# Editing a minibinder against an Akkermansia DUF1796 protein

The target is a DUF1796 family putative cysteine peptidase from Akkermansia sp.

Target sequence: MNKVTTSPSKKFVSFLRSGIRKIVYRPTAVDFVFSAGAACRTATMLRRVNMRTFSSPLDWMFRYDLSLYSDLLHKREFDLFREYEENEESPSEHRNVRDLRTGMISLHHFTKNQSIQEQLPDFHATMNKRLQRLISEIQQSKDVGIVMNRDIPAEEIKEFIDSLSRLSPSCAFHVLNVRHSETQSRVT

Starting binder: MRKRKKRRYLLFPKFFQEEYDYLDELEKNGGKEAFLRLVRKMIDDDDDIDKNNDDYRRYFVVDE

Predicted starting complex, target first:
């Protein structure tokens, strides 16, 4: 395909295939990428491919809807974990904490060597800083990538994109929803 | 974070699928503890990312 020193008809075919490959092969280019959950895997994937250039507020959270993320971005305030409950079943050095308003779960933000209450001021300061930075980056960008791993209808993703577009009308959002591979034995 | 980097990042779905499959396999072979250990290490690095604002990206970066 890259060599075109053949007969005229072979040259023409090679040219057409090269052009077709370029059109189909072009990946989306974005200014930055952030993770939209619903779990830690998506932030982990971004870090492993070296595309995680800054921390976003929900990167290490579990069990949240896309609408919650868009609500936080529009509020411009990280208002979670004001009322919470601890699950005592955590075997790690971190507490299992559930936000009572939304059901969101933190497994990685609160250590067992201090009370949750003692840790909340620094936690909120950090999460608010991350939220404001994400908003600022979205509003300064022309193309933003979003990586998620969610089993949700396409309409829910569209609603999320529409909500973000209201936050930054000049920005294009590019969603990659990574799913489990299906095997051929699952054809029904 | 300081804006106006000329570098852009390329979203190749195949590489994200490969990373998902790798992490899924890591959890299957080493249990949740292997995955959580990896996550905690990345969380420990968050302060560096937040403070330096440096471009840690080399993957599929396109200069304008």
């Amino acid at each position: 395909m890259n060599k075109v020193t053949t007969s005229p008809s072979k040259k023409f075919v090679s040219f057409l295939r090269s052009g077709i490959r370029k059109i189909v092969y072009r990946p989306t280019a974005v200014d930055f990428v952030f993770s939209a959950g619903a779990a830690c895997r998506t932030a982990t994937m971004l870090r492993r491919v070296n595309m995680r250039t800054f921390s976003s507020p929900l990167d290490w959270m579990f069990r949240y809807d896309l609408s919650l993320y868009s609500d936080l971005l529009h509020k411009r305030e990280f208002d979670l974990f004001r009322e919470y409950e601890e699950n005592e079943e955590s075997p790690s050095e971190h507490r299992n904490v559930r936000d009572l308003r939304t059901g969101m779960i933190s497994l990685h933000h609160f250590t067992k060597n201090q009370s949750i209450q003692e840790q909340l001021p620094d936690f909120h300061a950090t999460m608010n800083k991350r939220l404001q930075r994400l908003i600022s980056e979205i509003q300064q960008s022309k193309d933003v990538g979003i990586v998620m791993n969610r089993d949700i209808p396409a309409e829910e993703i569209k609603e999320f994109i529409d909500s973000l577009s209201r936050l930054s009308p000049s920005c294009a959002f590019h969603v990659l929803n990574v799913r489990h591979s299906e095997t051929q034995s699952r054809v029904t | 974070m300081r804006k106006r980097k000329k570098r852009r990042y390329l979203l190749f779905p195949k590489f994200f699928q490969e990373e998902y499959d790798y992490l899924d396999e890591l959890e299957k072979n080493g249990g949740k503890e292997a995955f959580l250990r990896l996550v905690r290490k990345m969380i420990d690095d968050d302060d560096d990312i937040d403070k330096n604002n440096d471009d840690y990206r080399r993957y599929f970066v396109v200069d304008e």

Every structure and binding change here is a computational prediction, not an experimental observation.

1. If D24E is introduced into the binder, predicted binding stays about the same. In the first helix, aspartate and the longer glutamate both only graze the target's R41 and H180. The extra reach finds no firm partner, and the starting design remains the incumbent.

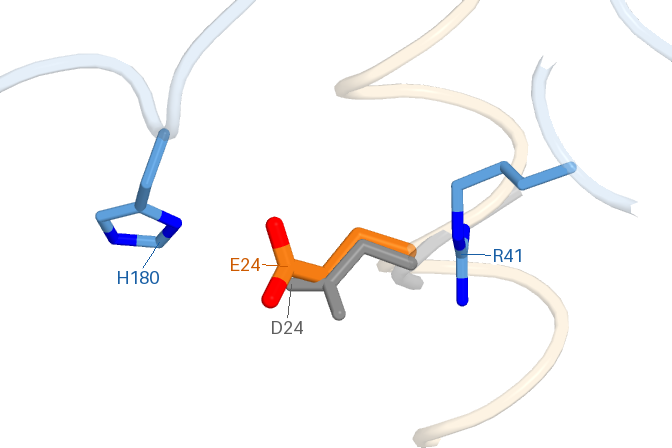
D24E beside target R41 and H180, with the old side chain gray, the new one orange and target residues blue. The close-ups each come from a single predicted structure, whose polar contacts are dashed; the description keeps to bonds found in a majority of the models.

2. Set against the incumbent, L36R is predicted to be equivalent. This second-helix leucine only brushes the target's H108, and arginine finds no lasting contact. A residue so peripheral seems able to accept a charge, but the edit is not kept.

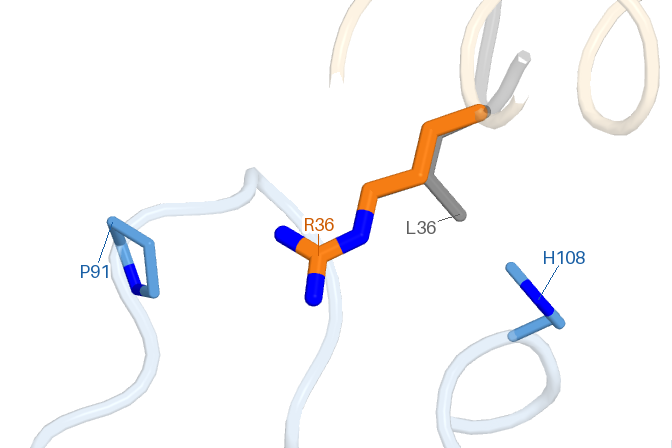
L36R with target P91 and H108.

3. Carrying R40Q, the modelled complex appears more stable than the incumbent. The second-helix arginine only skims the target's S92, H94 and H108, whereas the shorter, neutral glutamine hydrogen-bonds to H94. Farther along, binder N53 settles against target F54 and binder R57 forms a salt bridge with target E137, so the benefit may be partly indirect. This variant becomes the incumbent.

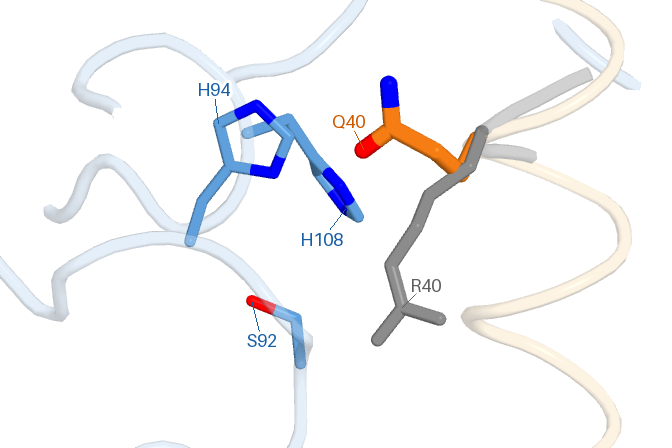
R40Q with target S92, H94 and H108.

4. Following F16L, the complex shows severely impaired predicted binding. From the first helix, phenylalanine fills a hydrophobic pocket lined by the target's L46, V49, M51, V147 and L176. Leucine reaches only M45 and L176. It is greasy too, but apparently too small to replace the ring, and the edit is dropped.

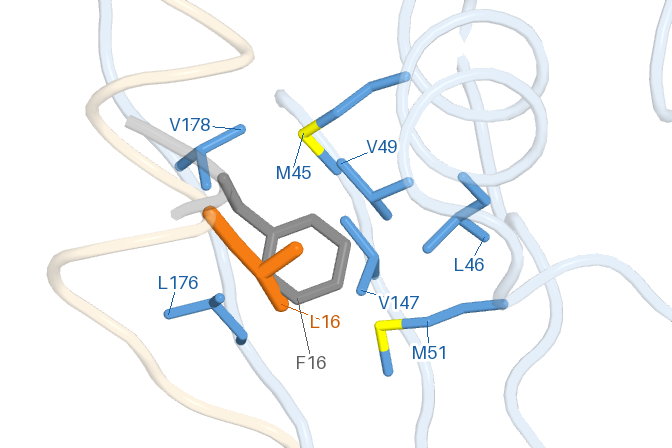
F16L among target M45, L46, V49, M51, V147, L176 and V178.

5. Next comes D47E, which diminishes predicted binding. Neither acid at this second-helix position holds on to the target. Nearby, binder D50 loses its hydrogen bond to the backbone of target S55, though it gains a salt bridge with target R130. The cost may be indirect, and D47 stays.

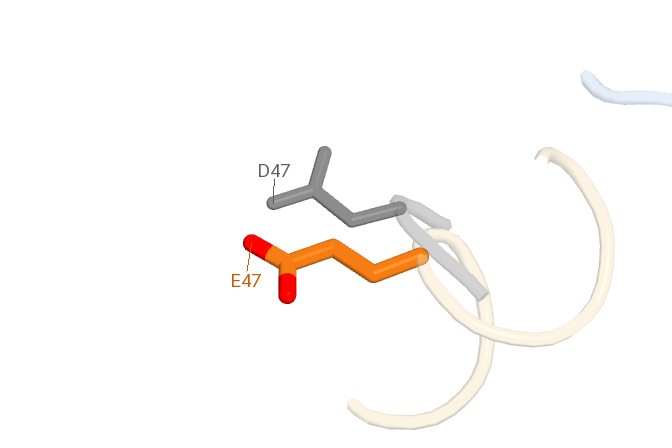
D47E, with no target residue near enough to draw.

6. If D48V is introduced, binding is expected to weaken. The aspartate has no stable target partner, and valine only grazes the target's R47. The binder shifts, and its D46 loses a hydrogen bond to target W60 while its I49 leaves target R47 and F54. Valine's branched side chain suits helices poorly, which might unsettle this stretch of the second helix. The incumbent stands.

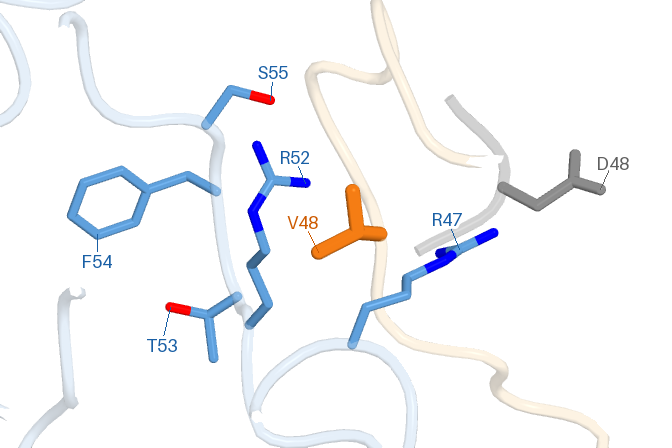
D48V with target R47, R52, T53, F54 and S55, the old binder overlaid on the new pose.

7. Against the incumbent, F16N is predicted to be far worse. No reliable binding arrangement emerges, so asparagine's contacts cannot be read. A small polar amide is presumably a poor substitute for the ring in the target's hydrophobic pocket, and F16 stays.

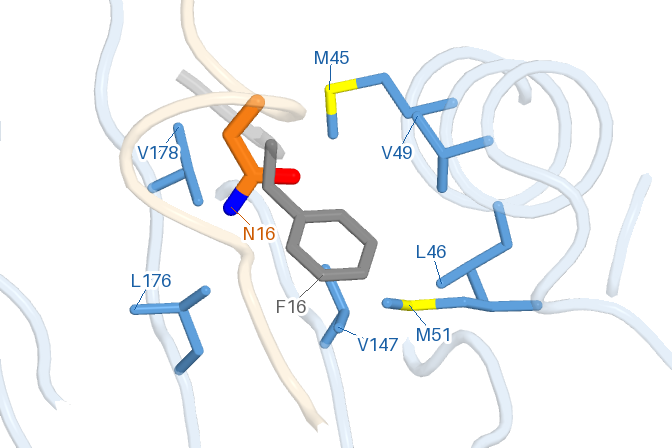
F16N with target M45, L46, V49, M51, V147, L176 and V178.

8. With F60R, the predicted complex appears more stable than the incumbent. This phenylalanine, in the binder's C-terminal loop, touched target M51 in the starting design but has no persistent partner in the incumbent. Arginine forms a salt bridge with the target's E137 and a hydrogen bond with Q140, a good match for this polar helix face. Binder K6 and R57 also gain hydrogen bonds, to the target's Q140 backbone and S136 respectively. The incumbent now carries R40Q+F60R.

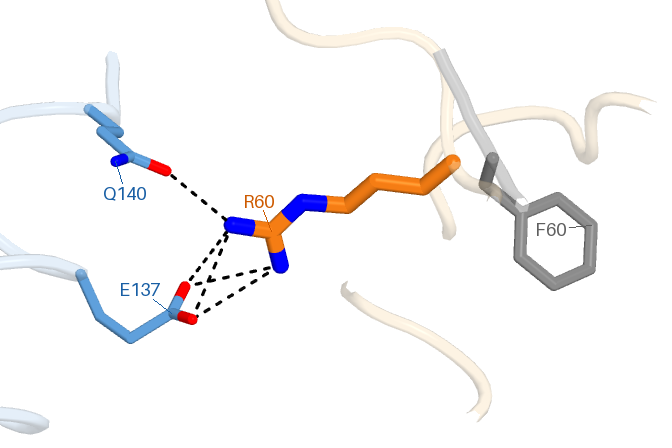
F60R with target E137 and Q140.

9. Following M42Y, the modelled complex shows impaired binding. The second-helix methionine nestles among the target's T44, R47, R48 and W60. Tyrosine keeps these neighbours and adds a hydrogen bond to R48, but binder L38 loses target T44 and binder K6 loses target D31. The rigid ring may fit less comfortably than a flexible chain, so M42 stays.

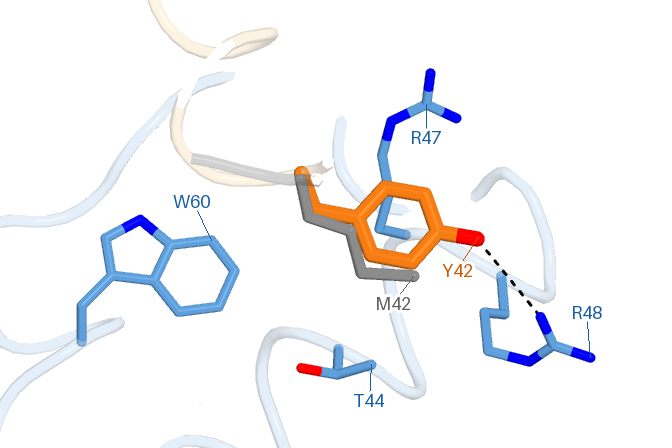
M42Y among target T44, R47, R48 and W60.

10. Here D48V is examined again, now on the R40Q+F60R incumbent, and predicted binding is diminished. Neither residue engages the target consistently, while binder L23 and L38 slip from target R41 and T44 respectively. A penalty on both backgrounds fits an effect on the helix itself, though the contacts do not establish one. The edit is set aside.

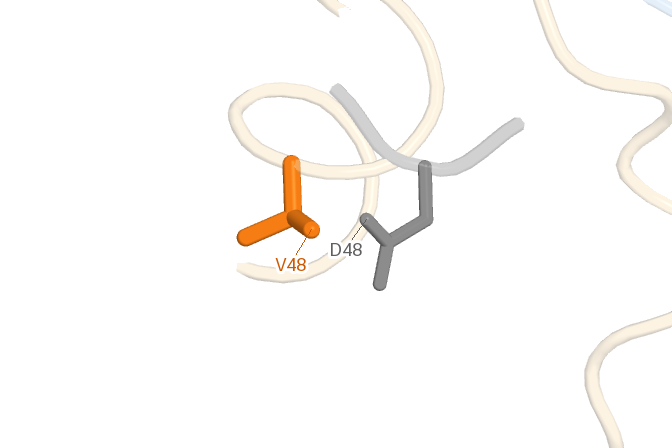
D48V, with no target residue within drawing range.

11. If D50L is introduced, predicted binding weakens sharply. From the second helix, aspartate hydrogen-bonds to the backbone and side chain of the target's S55 and forms a salt bridge with R133. Leucine still leans on R133 but can make none of those polar bonds. Their loss probably explains the drop, and D50 stays.

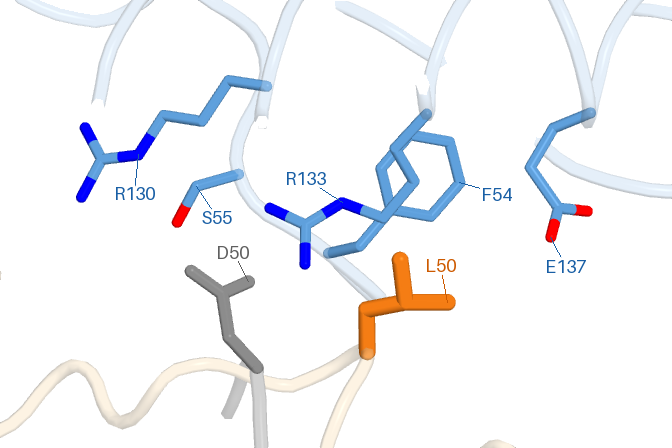
D50L with target F54, S55, R130, R133 and E137.

12. Compared with the incumbent, N53D comes out far worse in the prediction. Asparagine, late in the second helix, rests against the target's T53 and F54, and aspartate loses that hold. The two are nearly the same size, so the likely problem is a charge that prefers water to this partly hydrophobic surface. N53 is retained.

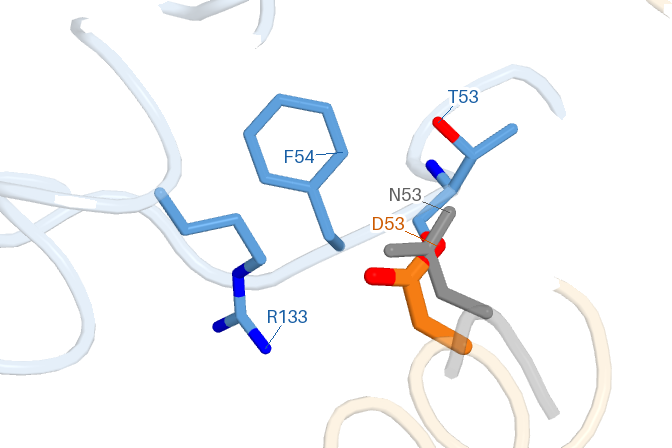
N53D with target T53, F54 and R133.

13. Carrying Y20F, the modelled complex appears less stable than the incumbent. The first-helix ring still lies against the target's R41, M45, N149, V178 and H180, and now touches R179. Tyrosine's hydroxyl may suit these partly polar surroundings, although it has no clear hydrogen bond. The distant salt bridge from binder R60 to target E137 also disappears. Y20 stays.

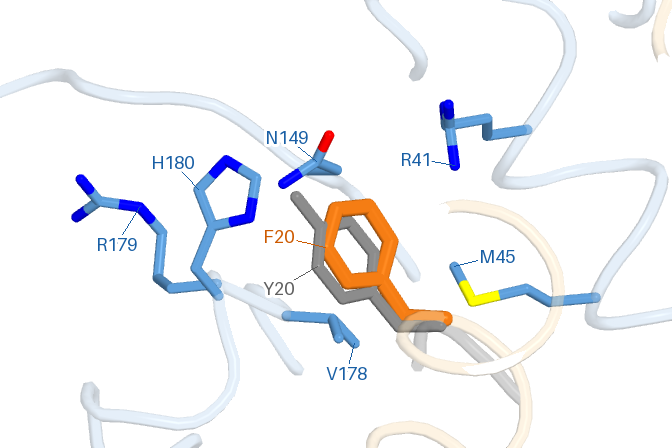
Y20F among target R41, M45, N149, V178, R179 and H180.

14. After E18H, the complex shows impaired predicted binding. Neither side chain at this first-helix position keeps a grip on the target, and the only change elsewhere is a new hydrogen bond from binder R57 to target Q140. The contacts do not explain the result, and the edit is dropped.

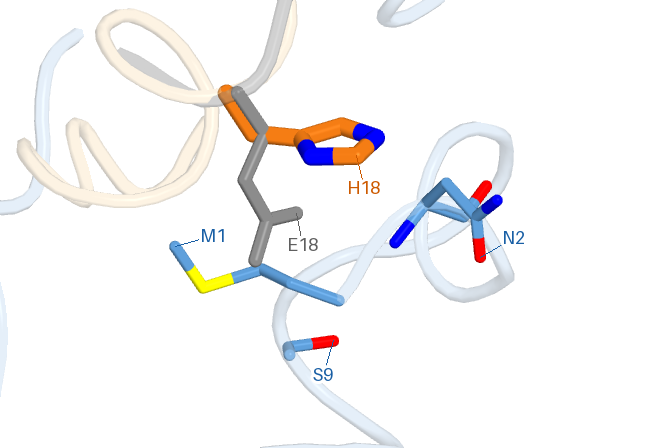
E18H with target M1, N2 and S9.

15. R60K is examined next, and it diminishes predicted binding. Lysine preserves the positive charge but loses both the salt bridge to the target's E137 and the hydrogen bond to Q140. Arginine's longer reach and broad, hydrogen-bonding tip seem to matter beyond charge alone, so R60 stays.

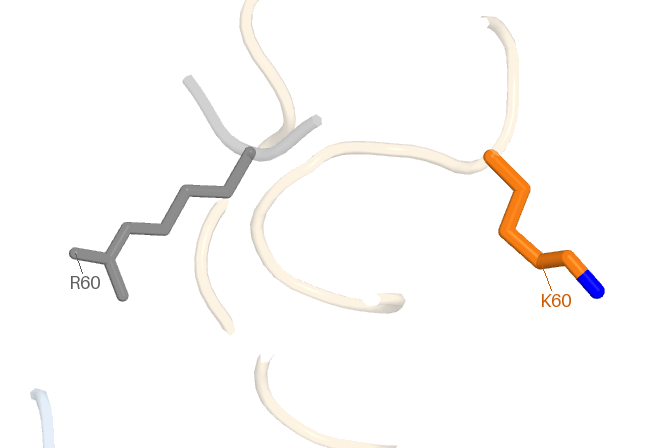
R60K, with the old binder overlaid on the new pose and no target residue near enough to draw.

16. If E19D is introduced, binding is expected to weaken greatly. The first-helix glutamate lies along the target's M45, R48 and V49 and pairs with the charge of R48. Aspartate keeps the salt bridge but no longer reaches V49. Lost packing and aspartate's poorer fit in helices may both contribute, though the penalty is large for so small a contact change. E19 stays.

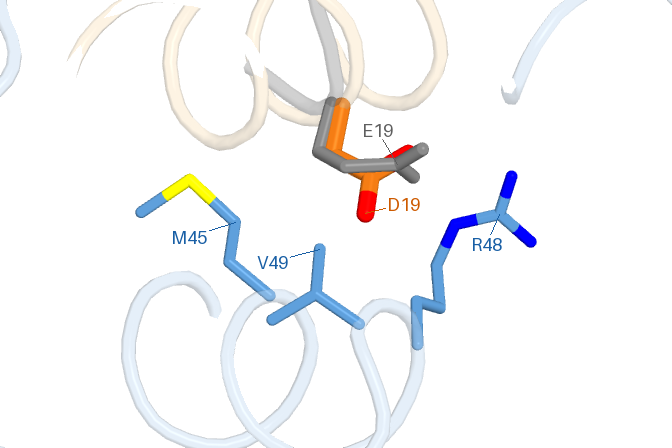
E19D with target M45, R48 and V49.

17. Relative to the incumbent, F16R is predicted to be far worse. The binder shifts, and arginine sits outside the hydrophobic pocket, just brushing the target's R21. Burying a charge there would be costly. Together with leucine and asparagine, this suggests that the site needs both bulk and hydrophobicity, and F16 is retained.

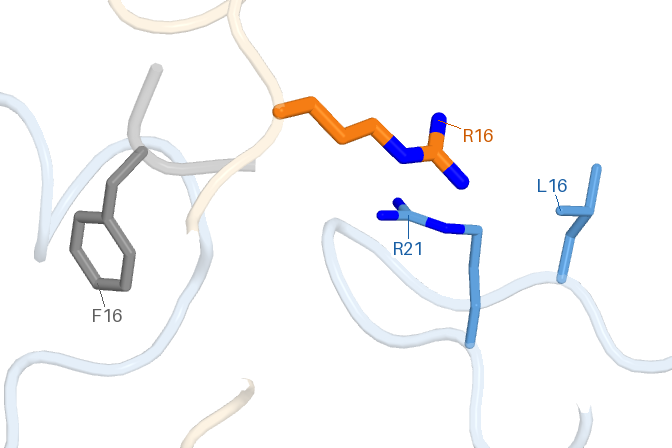
F16R with target L16 and R21, the old binder overlaid on the new pose.

18. Carrying F15Y, the modelled complex appears as stable as the incumbent. Either ring at this first-helix position only grazes the target's V49. Unlike its neighbour F16, the residue seems peripheral enough that an added hydroxyl matters little. The incumbent is unchanged.

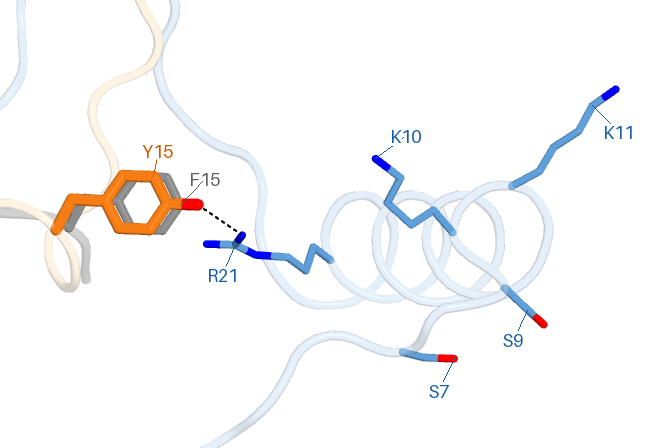
F15Y with target S7, S9, K10, K11 and R21.

The best design overall carries R40Q+F60R. It is predicted to bind far better than the starting design, with a confidently modelled interface.

Final binder: MRKRKKRRYLLFPKFFQEEYDYLDELEKNGGKEAFLRLVQKMIDDDDDIDKNNDDYRRYRVVDE

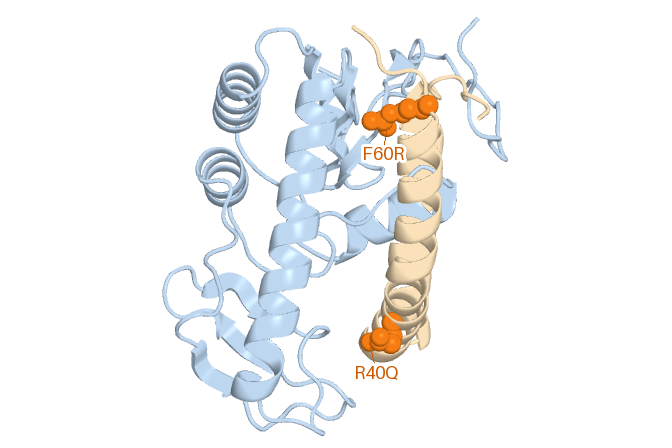
The final complex, with the target pale blue, the binder pale orange and the side chains that differ from the start as orange spheres.

So what does this target want? On the binder's first helix, the predictions favor a large hydrophobic ring at position 16, filling the target's pocket around L46, V49, M51, V147 and L176. They also favor a full-length glutamate at 19, against target R48 and V49, and tyrosine over phenylalanine at 20. Just before this helix, binder Y9 and L11 pair through their backbones with target V30 and T28, though no variant edits them.

On the second helix, the predictions favor flexible methionine at 42, aspartate at 50 for target S55 and R133, and neutral asparagine at 53 against target T53 and F54. The unedited binder D45 and D46 add salt bridges to target arginines. Glutamine is preferred to arginine at 40, although its bond to target H94 is not evident in the final model. In the tail, arginine at 60 suits target E137 and Q140 better than phenylalanine or lysine.

The predictions argue against shrinking or charging position 16, removing the acid at 50, adding a charge at 53, and assuming that similar side chains are interchangeable. Binder positions 15, 24 and 36 tolerate the edits tried, but lying outside the interface is no guarantee: edits at 18, 47 and 48 all weaken predicted binding.